The binder covers a patch on a bacterial SnoaL-like domain-containing protein where a loop lies beside a helical stretch. The loop offers mostly nonpolar and aromatic side chains, while the helical stretch has small and hydrophobic residues in the middle and charges at either end. Every structure and binding effect described here is computed, not measured.

Target sequence: MTKQEMDATAEAYFTAVCAGDAEQLRALFADDVRWRIPKGAIEPYGGVHQGAEKIVGMMLGAVGESFVAGSQRFHVRTTLIGDDVVCKETEMTATAPDGRAYRNDYTFFFAFRGGSISEIREHVDTRYAAEFFG

Starting binder: MRVVEYIIRAAKDGDREAAEEIYRRFPGVPLHGLYGIFYDVIAEYFPDLSDKEIAEIARAAWRIARRYRRERQ

Modelled complex:
């Protein structure tokens, strides 16, 4: 994959997640994609998850229950592009069903294999998230 | 009764008691977090199912759990 193709695929991930579109999101992933989340995240999210069908369901279930549809946006501050990885430093904003504004730091590393995302390493302020949803 | 039997009863029959027992077995897990758990349990007990079939059953069970959670609130 070219660097431009990797960057476009990372941006397509945000588009698919924000749209809540399972088929669009699934199309970006290798079958054996891994999703790594900080160990301090609430159960059962912390750690490593594997498998495209499983991960798509987990991601869109979490977003769909946490935020008003259409309210989620990723505001990219920094993009770094390596040989087979893209890093996106973002602030994610969304509206909770009760009207509260959610704003958190999310940094993603997208690893690529064979034209697909093979790993997503997510770094997020888990204390802010736990307090907001607690 | 094994948790997989409750998951299947919820997915297949819309069983309220199965959904309630699932909540008891996973205290502190948010509703949306139950999907991944259901997926892993189904995959373990039904190794011949495709990933897509497993996801469909897990989603069906999850929808029933969500319905009964909301009715209790």
């Amino acid at each position: 994959m070219t660097k431009q193709e990797m960057d476009a695929t990372a941006e397509a991930y945000f588009t698919a997640v924000c749209a809540g579109d399972a088929e669009q999101l699934r199309a970006l992933f290798a079958d054996d994609v891994r999703w790594r989340i900080p160990k301090g995240a609430i159960e059962p999210y912390g750690g490593v998850h594997q498998g495209a069908e499983k991960i798509v369901g987990m991601m869109l279930g979490a977003v769909g229950e946490s935020f008003v549809a259409g309210s989620q946006r990723f505001h990219v501050r920094t993009t770094l592009i390596g040989d087979d990885v893209v890093c996106k430093e973002t602030e994610m904003t969304a509206t909770a069903p009760d009207g509260r504004a959610y704003r958190n730091d999310y940094t993603f590393f997208f690893a690529f294999r064979g034209g697909s995302i093979s790993e997503i390493r997510e770094h997020v302020d888990t204390r802010y998230a736990a307090e907001f949803f607690g | 009764m094994r948790v997989v039997e409750y998951i299947i009863r919820a997915a297949k029959d819309g069983d309220r008691e199965a959904a309630e027992e699932i909540y008891r077995r996973f205290p502190g897990v948010p509703l949306h977090g139950l999907y991944g758990i259901f997926y892993d349990v189904i995959a373990e007990y039904f190794p011949d199912l495709s990933d897509k079939e497993i996801a469909e059953i897990a989603r069906a069970a999850w929808r029933i759990a969500r319905r009964y959670r909301r009715e209790r609130q």

The target loop runs from I42 to Y45 and meets binder P30, H32 and I37. Binder Y35 lies over target G57 and M58. To one side, binder Y39, D40 and D51 gather around target E53 and K54; to the other, binder W62 and R66 reach target E65.

Each variant is made from and compared with the reference, the best design so far. Below, residues belong to the binder unless marked as the target's.

## Variant 1

G36->F/Y39->E alters helix 3, where G36 grazes target K54 and M58, and Y39 rests against target E53 and K54. The variant ranks far lower, and no reliable complex is predicted. Phenylalanine may not fit the space glycine leaves, and glutamate may repel target E53.

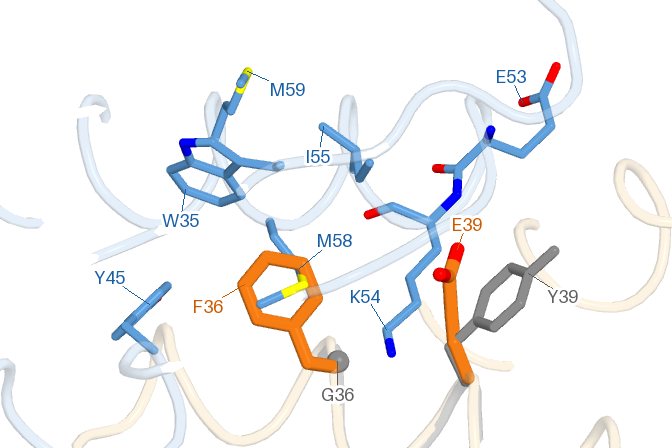
G36->F/Y39->E laid onto the reference pose, with old side chains gray, new ones orange, and target residues, including E53, K54 and M58, blue. In every panel, a dashed line is a polar contact in that particular model; some don't hold up in repeat predictions, and the text doesn't count them.

## Variant 2

Y35->H/G36->V changes the same glycine and its neighbour Y35, which hydrogen-bonds to the backbone of target E53 and covers target K54, G57 and M58. Predicted affinity is much lower, and the binder's placement becomes uncertain. Histidine probably cannot match tyrosine's reach, while branched valine may crowd the target helix.

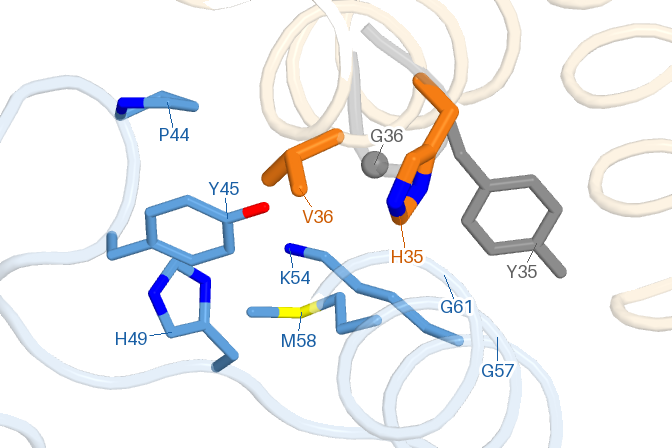
Y35->H/G36->V near target Y45, K54, G57 and M58.

## Variant 3

In Y35->H/R66->Q, the histidine is paired with a change to R66, which forms a salt bridge from helix 4 to target E65. This ranks far lower, without a dependable pose. G36 is intact here, so the shorter ring, the lost charge or both are the likely cause.

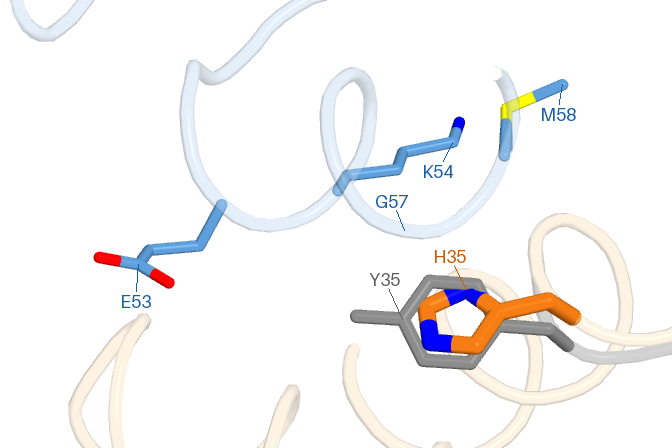
Y35->H with target E53, K54, G57 and M58.

## Variant 4

P30->R/W62->G replaces a loop proline touching target I42 and a helix 4 tryptophan lying against target E65. The result is a much lower predicted affinity. R30 still meets target I42, also contacts target F133 and hydrogen-bonds to its backbone, and V29 settles against target P44. G62 makes no lasting contact. The gains apparently cannot offset losing the large ring, the proline's rigidity or some helix stability.

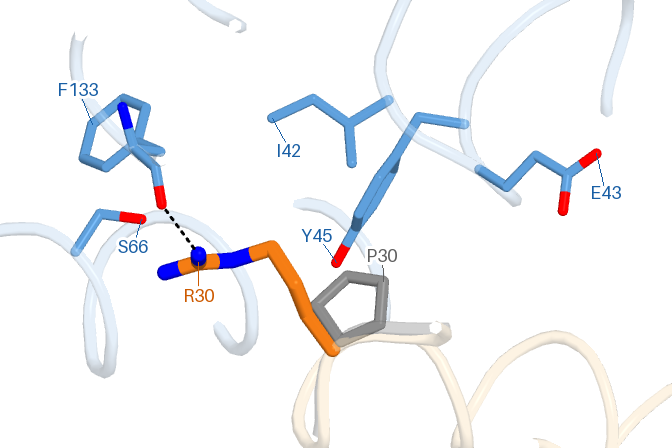
P30->R among target I42, E43, Y45 and F133.

## Variant 5

Y35->V/R66->Y revisits the tyrosine over target G57 and the arginine paired with target E65. It ranks far below the reference, and the binder cannot be placed with confidence. Valine is probably too short to cover the target helix, and tyrosine lacks the charge for a salt bridge.

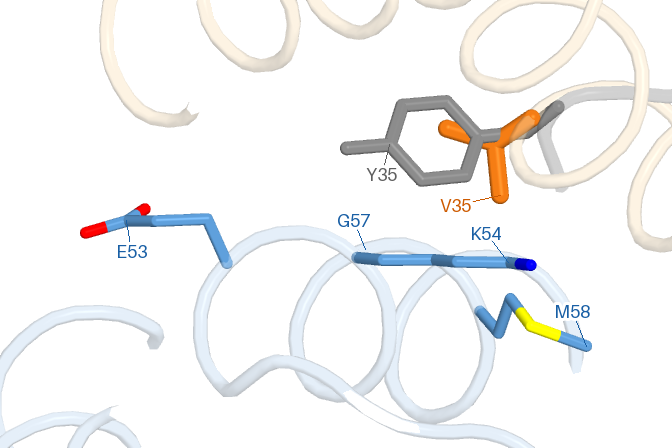
Y35->V facing target E53, K54, G57 and M58.

## Variant 6

Both residues changed in Y39->R/D51->G touch target E53, from helices 3 and 4 respectively. Predicted affinity is far lower, with no trustworthy pose. Arginine might seem to suit a nearby glutamate, but the ring's packing may matter more, or glycine may loosen helix 4.

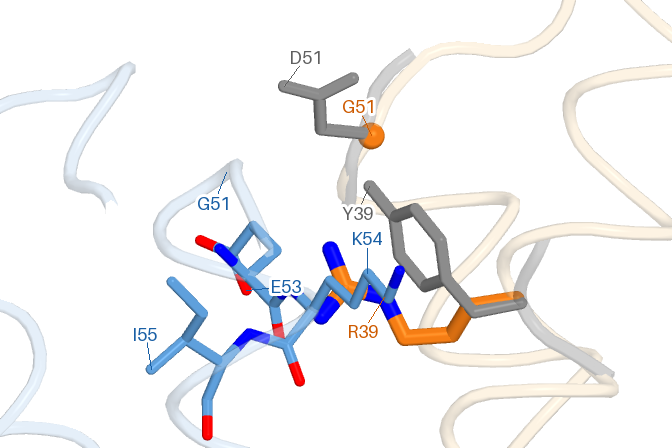
Y39->R/D51->G laid onto the reference pose, beside target E53 and K54.

## Variant 7

E21->Q/L31->V changes a helix 2 glutamate with no persistent target contact and a helix 3 leucine that brushes target E65. The variant ranks higher and becomes the reference, so both substitutions carry forward. Neither new residue holds a contact with the target, which leaves the gain unexplained.

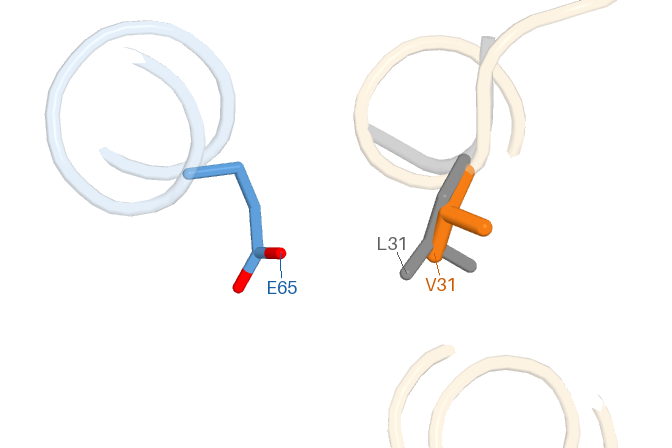
L31->V shown with target E65.

## Variant 8

In the new reference, D40 forms a salt bridge with target K54, and K52 in helix 4 leans on target E53. Changing them with D40->L/K52->R gives a far lower rank and no convincing complex. Since arginine preserves the charge at 52, the lost acid is the likelier cause, though it is not tested alone.

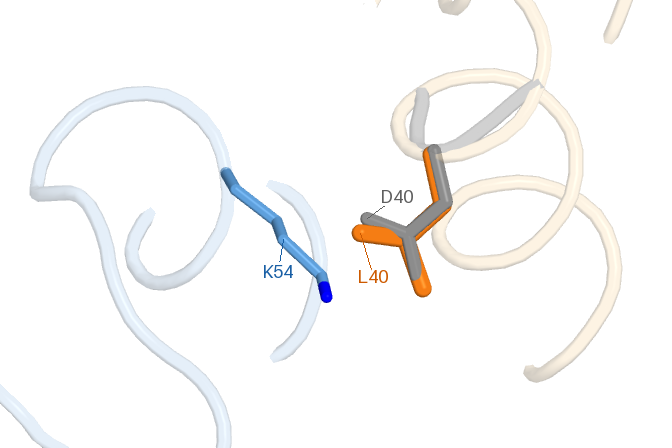
D40->L laid onto the reference pose, next to target K54.

## Variant 9

D51->Y/R66->E replaces the aspartate against target E53 and reverses the charge facing target E65. Predicted affinity is much lower. Y51 still touches target E53, but E66 now sits close to target E65, and a salt bridge from R70 to that same glutamate disappears. Repulsion between the acids is a plausible explanation.

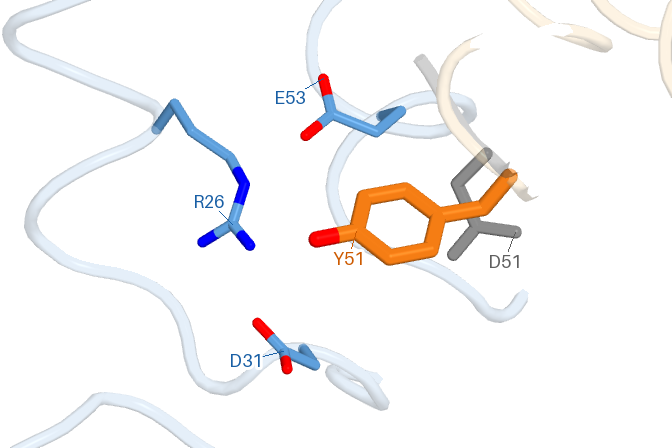
D51->Y with target R26, D31 and E53.

## Variant 10

Y39->E/R66->A exchanges the ring on target E53 and K54 for an acid, and the arginine at target E65 for alanine. The pair ranks far lower and leaves the pose unresolved, perhaps because both ends of the helical stretch lose support together.

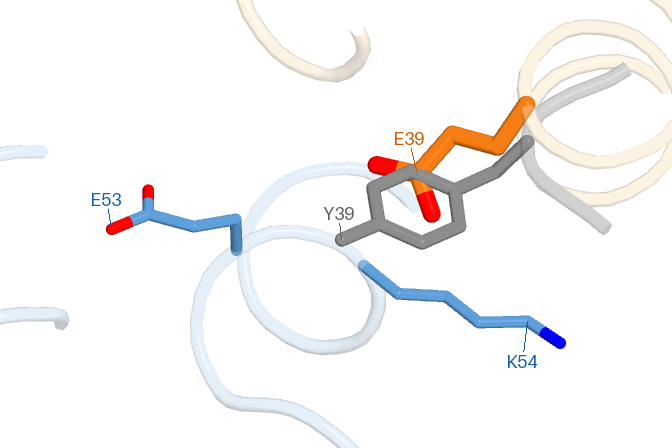
Y39->E beside target E53 and K54.

## Variant 11

D40->G/W62->L alters the salt-bridge partner of target K54 and the tryptophan against target E65. Predicted affinity is far lower, and no clear binding arrangement emerges. Glycine cannot pair with lysine and leucine offers less surface than tryptophan, so either could contribute.

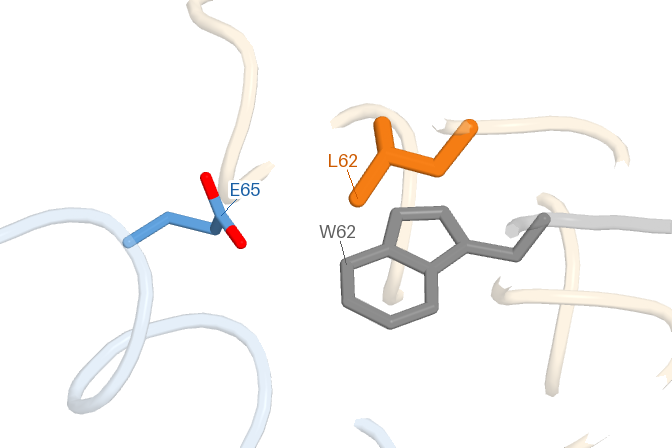
W62->L next to target E65.

## Variant 12

P30->L/D51->N changes the proline, now only skimming target I42 and E43, and the aspartate on target E53. This variant ranks lower. L30 rests on target I42 and N51 stays against target E53, but K52 loses its contact there. A more flexible loop or a small shift in helix 4 could be responsible.

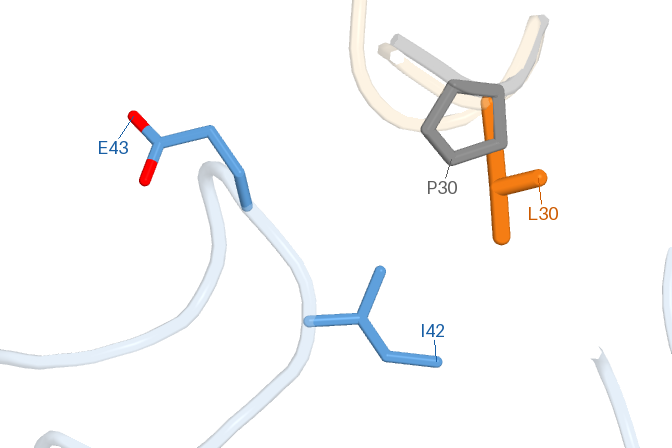
P30->L near target I42 and E43.

## Variant 13

I37->F/Y39->F enlarges the helix 3 residue on target P44 and removes the hydroxyl from the ring on target E53 and K54. Predicted affinity is lower. Both phenylalanines keep the same partners, so the contacts offer no explanation. Position 37 may have limited room, or the hydroxyl may suit its charged surroundings.

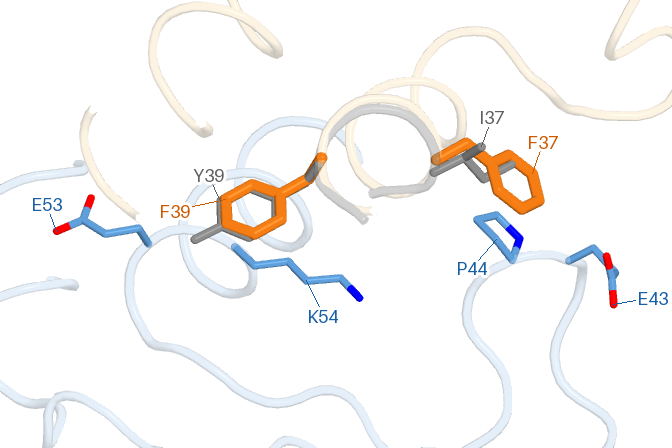
I37->F/Y39->F with target E43, P44, E53 and K54.

## Variant 14

G28->H/V29->I lies in the binder's loop, where G28 has no stable target contact and V29 lightly touches target P44. Predicted affinity is higher, and this becomes the reference, with both substitutions kept. I29 lies against target E43, H28 makes no regular contact, and R69 replaces R70 in a salt bridge to target E65. The larger isoleucine may fill the interface edge better, although histidine could also help by shaping the loop.

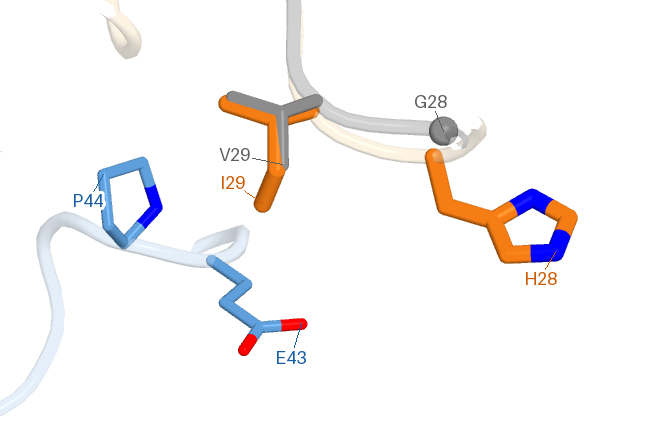
G28->H/V29->I beside target E43 and P44.

## Variant 15

I37->A/R69->K shortens both the side chain on target P44 and the one newly paired with target E65. It ranks far lower. Neither replacement maintains a target contact. Alanine is probably too small to reach the proline, and lysine, despite its charge, may lack arginine's reach and hydrogen-bonding geometry.

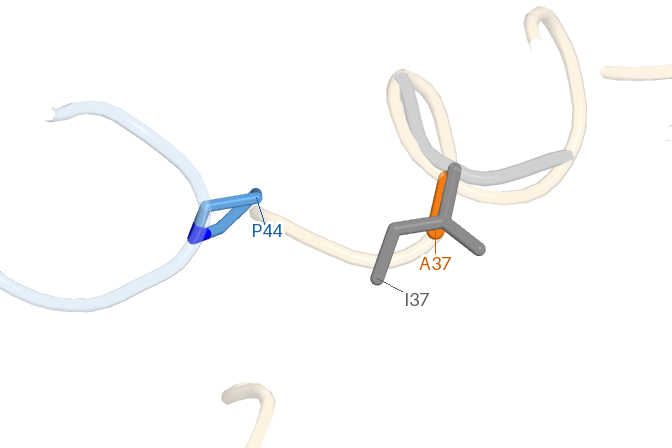
I37->A opposite target P44.

## Variant 16

H32->G/I37->V trims the isoleucine on target P44 and removes a helix 3 side chain that hydrogen-bonds to target Y45 and touches target Y45, A62 and E65. The rank is about the same, and the reference stays. G32 retains the backbone hydrogen bond that H32 also makes to target Y45, V37 still meets target P44, and W62 gains contact with target G61. The histidine side chain may be dispensable, or the other changes may compensate for it.

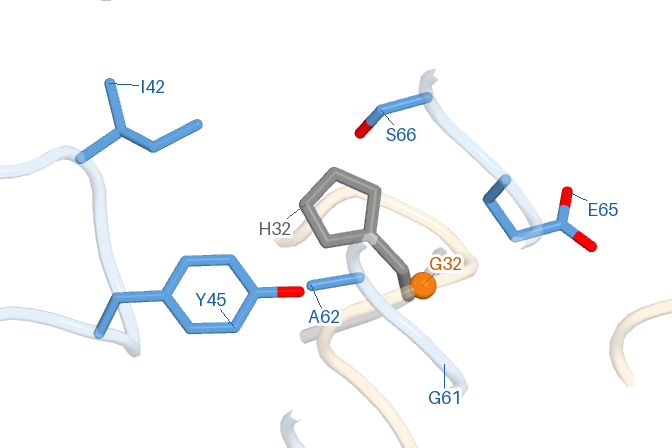
H32->G among target Y45, G61, A62 and E65.

## Variant 17

G33->T/R66->K adds a branched side chain where helix 3 just brushes target P44 and Y45, and puts lysine opposite target E65 in place of arginine. Predicted affinity is much lower, and the pose is uncertain. Threonine may collide with the target loop, or lysine may fail to reproduce the salt bridge.

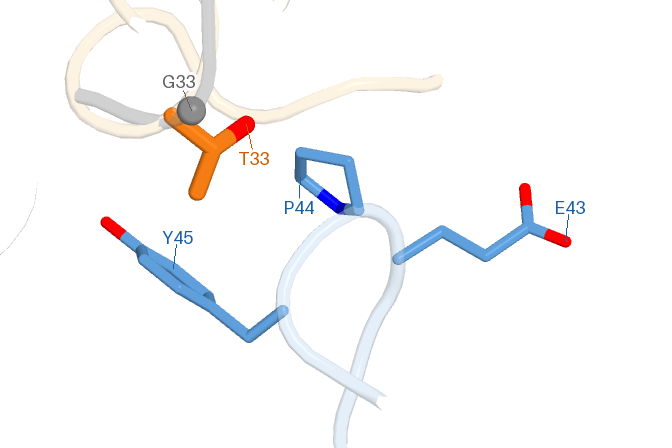
G33->T with target E43, P44 and Y45.

## The resulting design

The best design is variant 14, which carries E21->Q/G28->H/V29->I/L31->V. It ranks far higher than the start, and its interface is predicted with confidence.

Final binder: MRVVEYIIRAAKDGDREAAEQIYRRFPHIPVHGLYGIFYDVIAEYFPDLSDKEIAEIARAAWRIARRYRRERQ

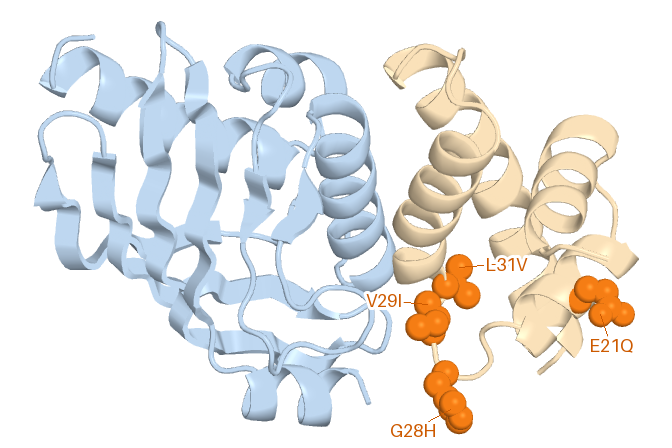
The whole final complex, with the target pale blue, the binder pale orange, and side chains that differ from the start as orange spheres.

## What this target wants

Because substitutions come in pairs, preferences at single positions are inferences. Along the target's helical stretch, the predictions favor tyrosine at binder position 35 over target G57 and M58, another at 39 against target E53 and K54, and an acid at 40 to pair with target K54. Binder D51 and K52 add packing on target E53. Around target E65, they favor tryptophan at 62 and arginines at 66 and 69.

At the target loop, the predictions favor branched aliphatic side chains: isoleucine at binder position 29 against target E43, and isoleucine or perhaps valine at 37 on target P44. Position 32 holds target Y45 through a backbone hydrogen bond and may need little side chain.

The changes to avoid are those found in lower-ranking variants: bulk at binder G33 or G36, a shorter residue at 35 or 62, a charge at 39, alanine or phenylalanine at 37, and replacement of P30, D40 or D51. Near target E65, an acid appears unsuitable, and even lysine should not be assumed to stand in for arginine.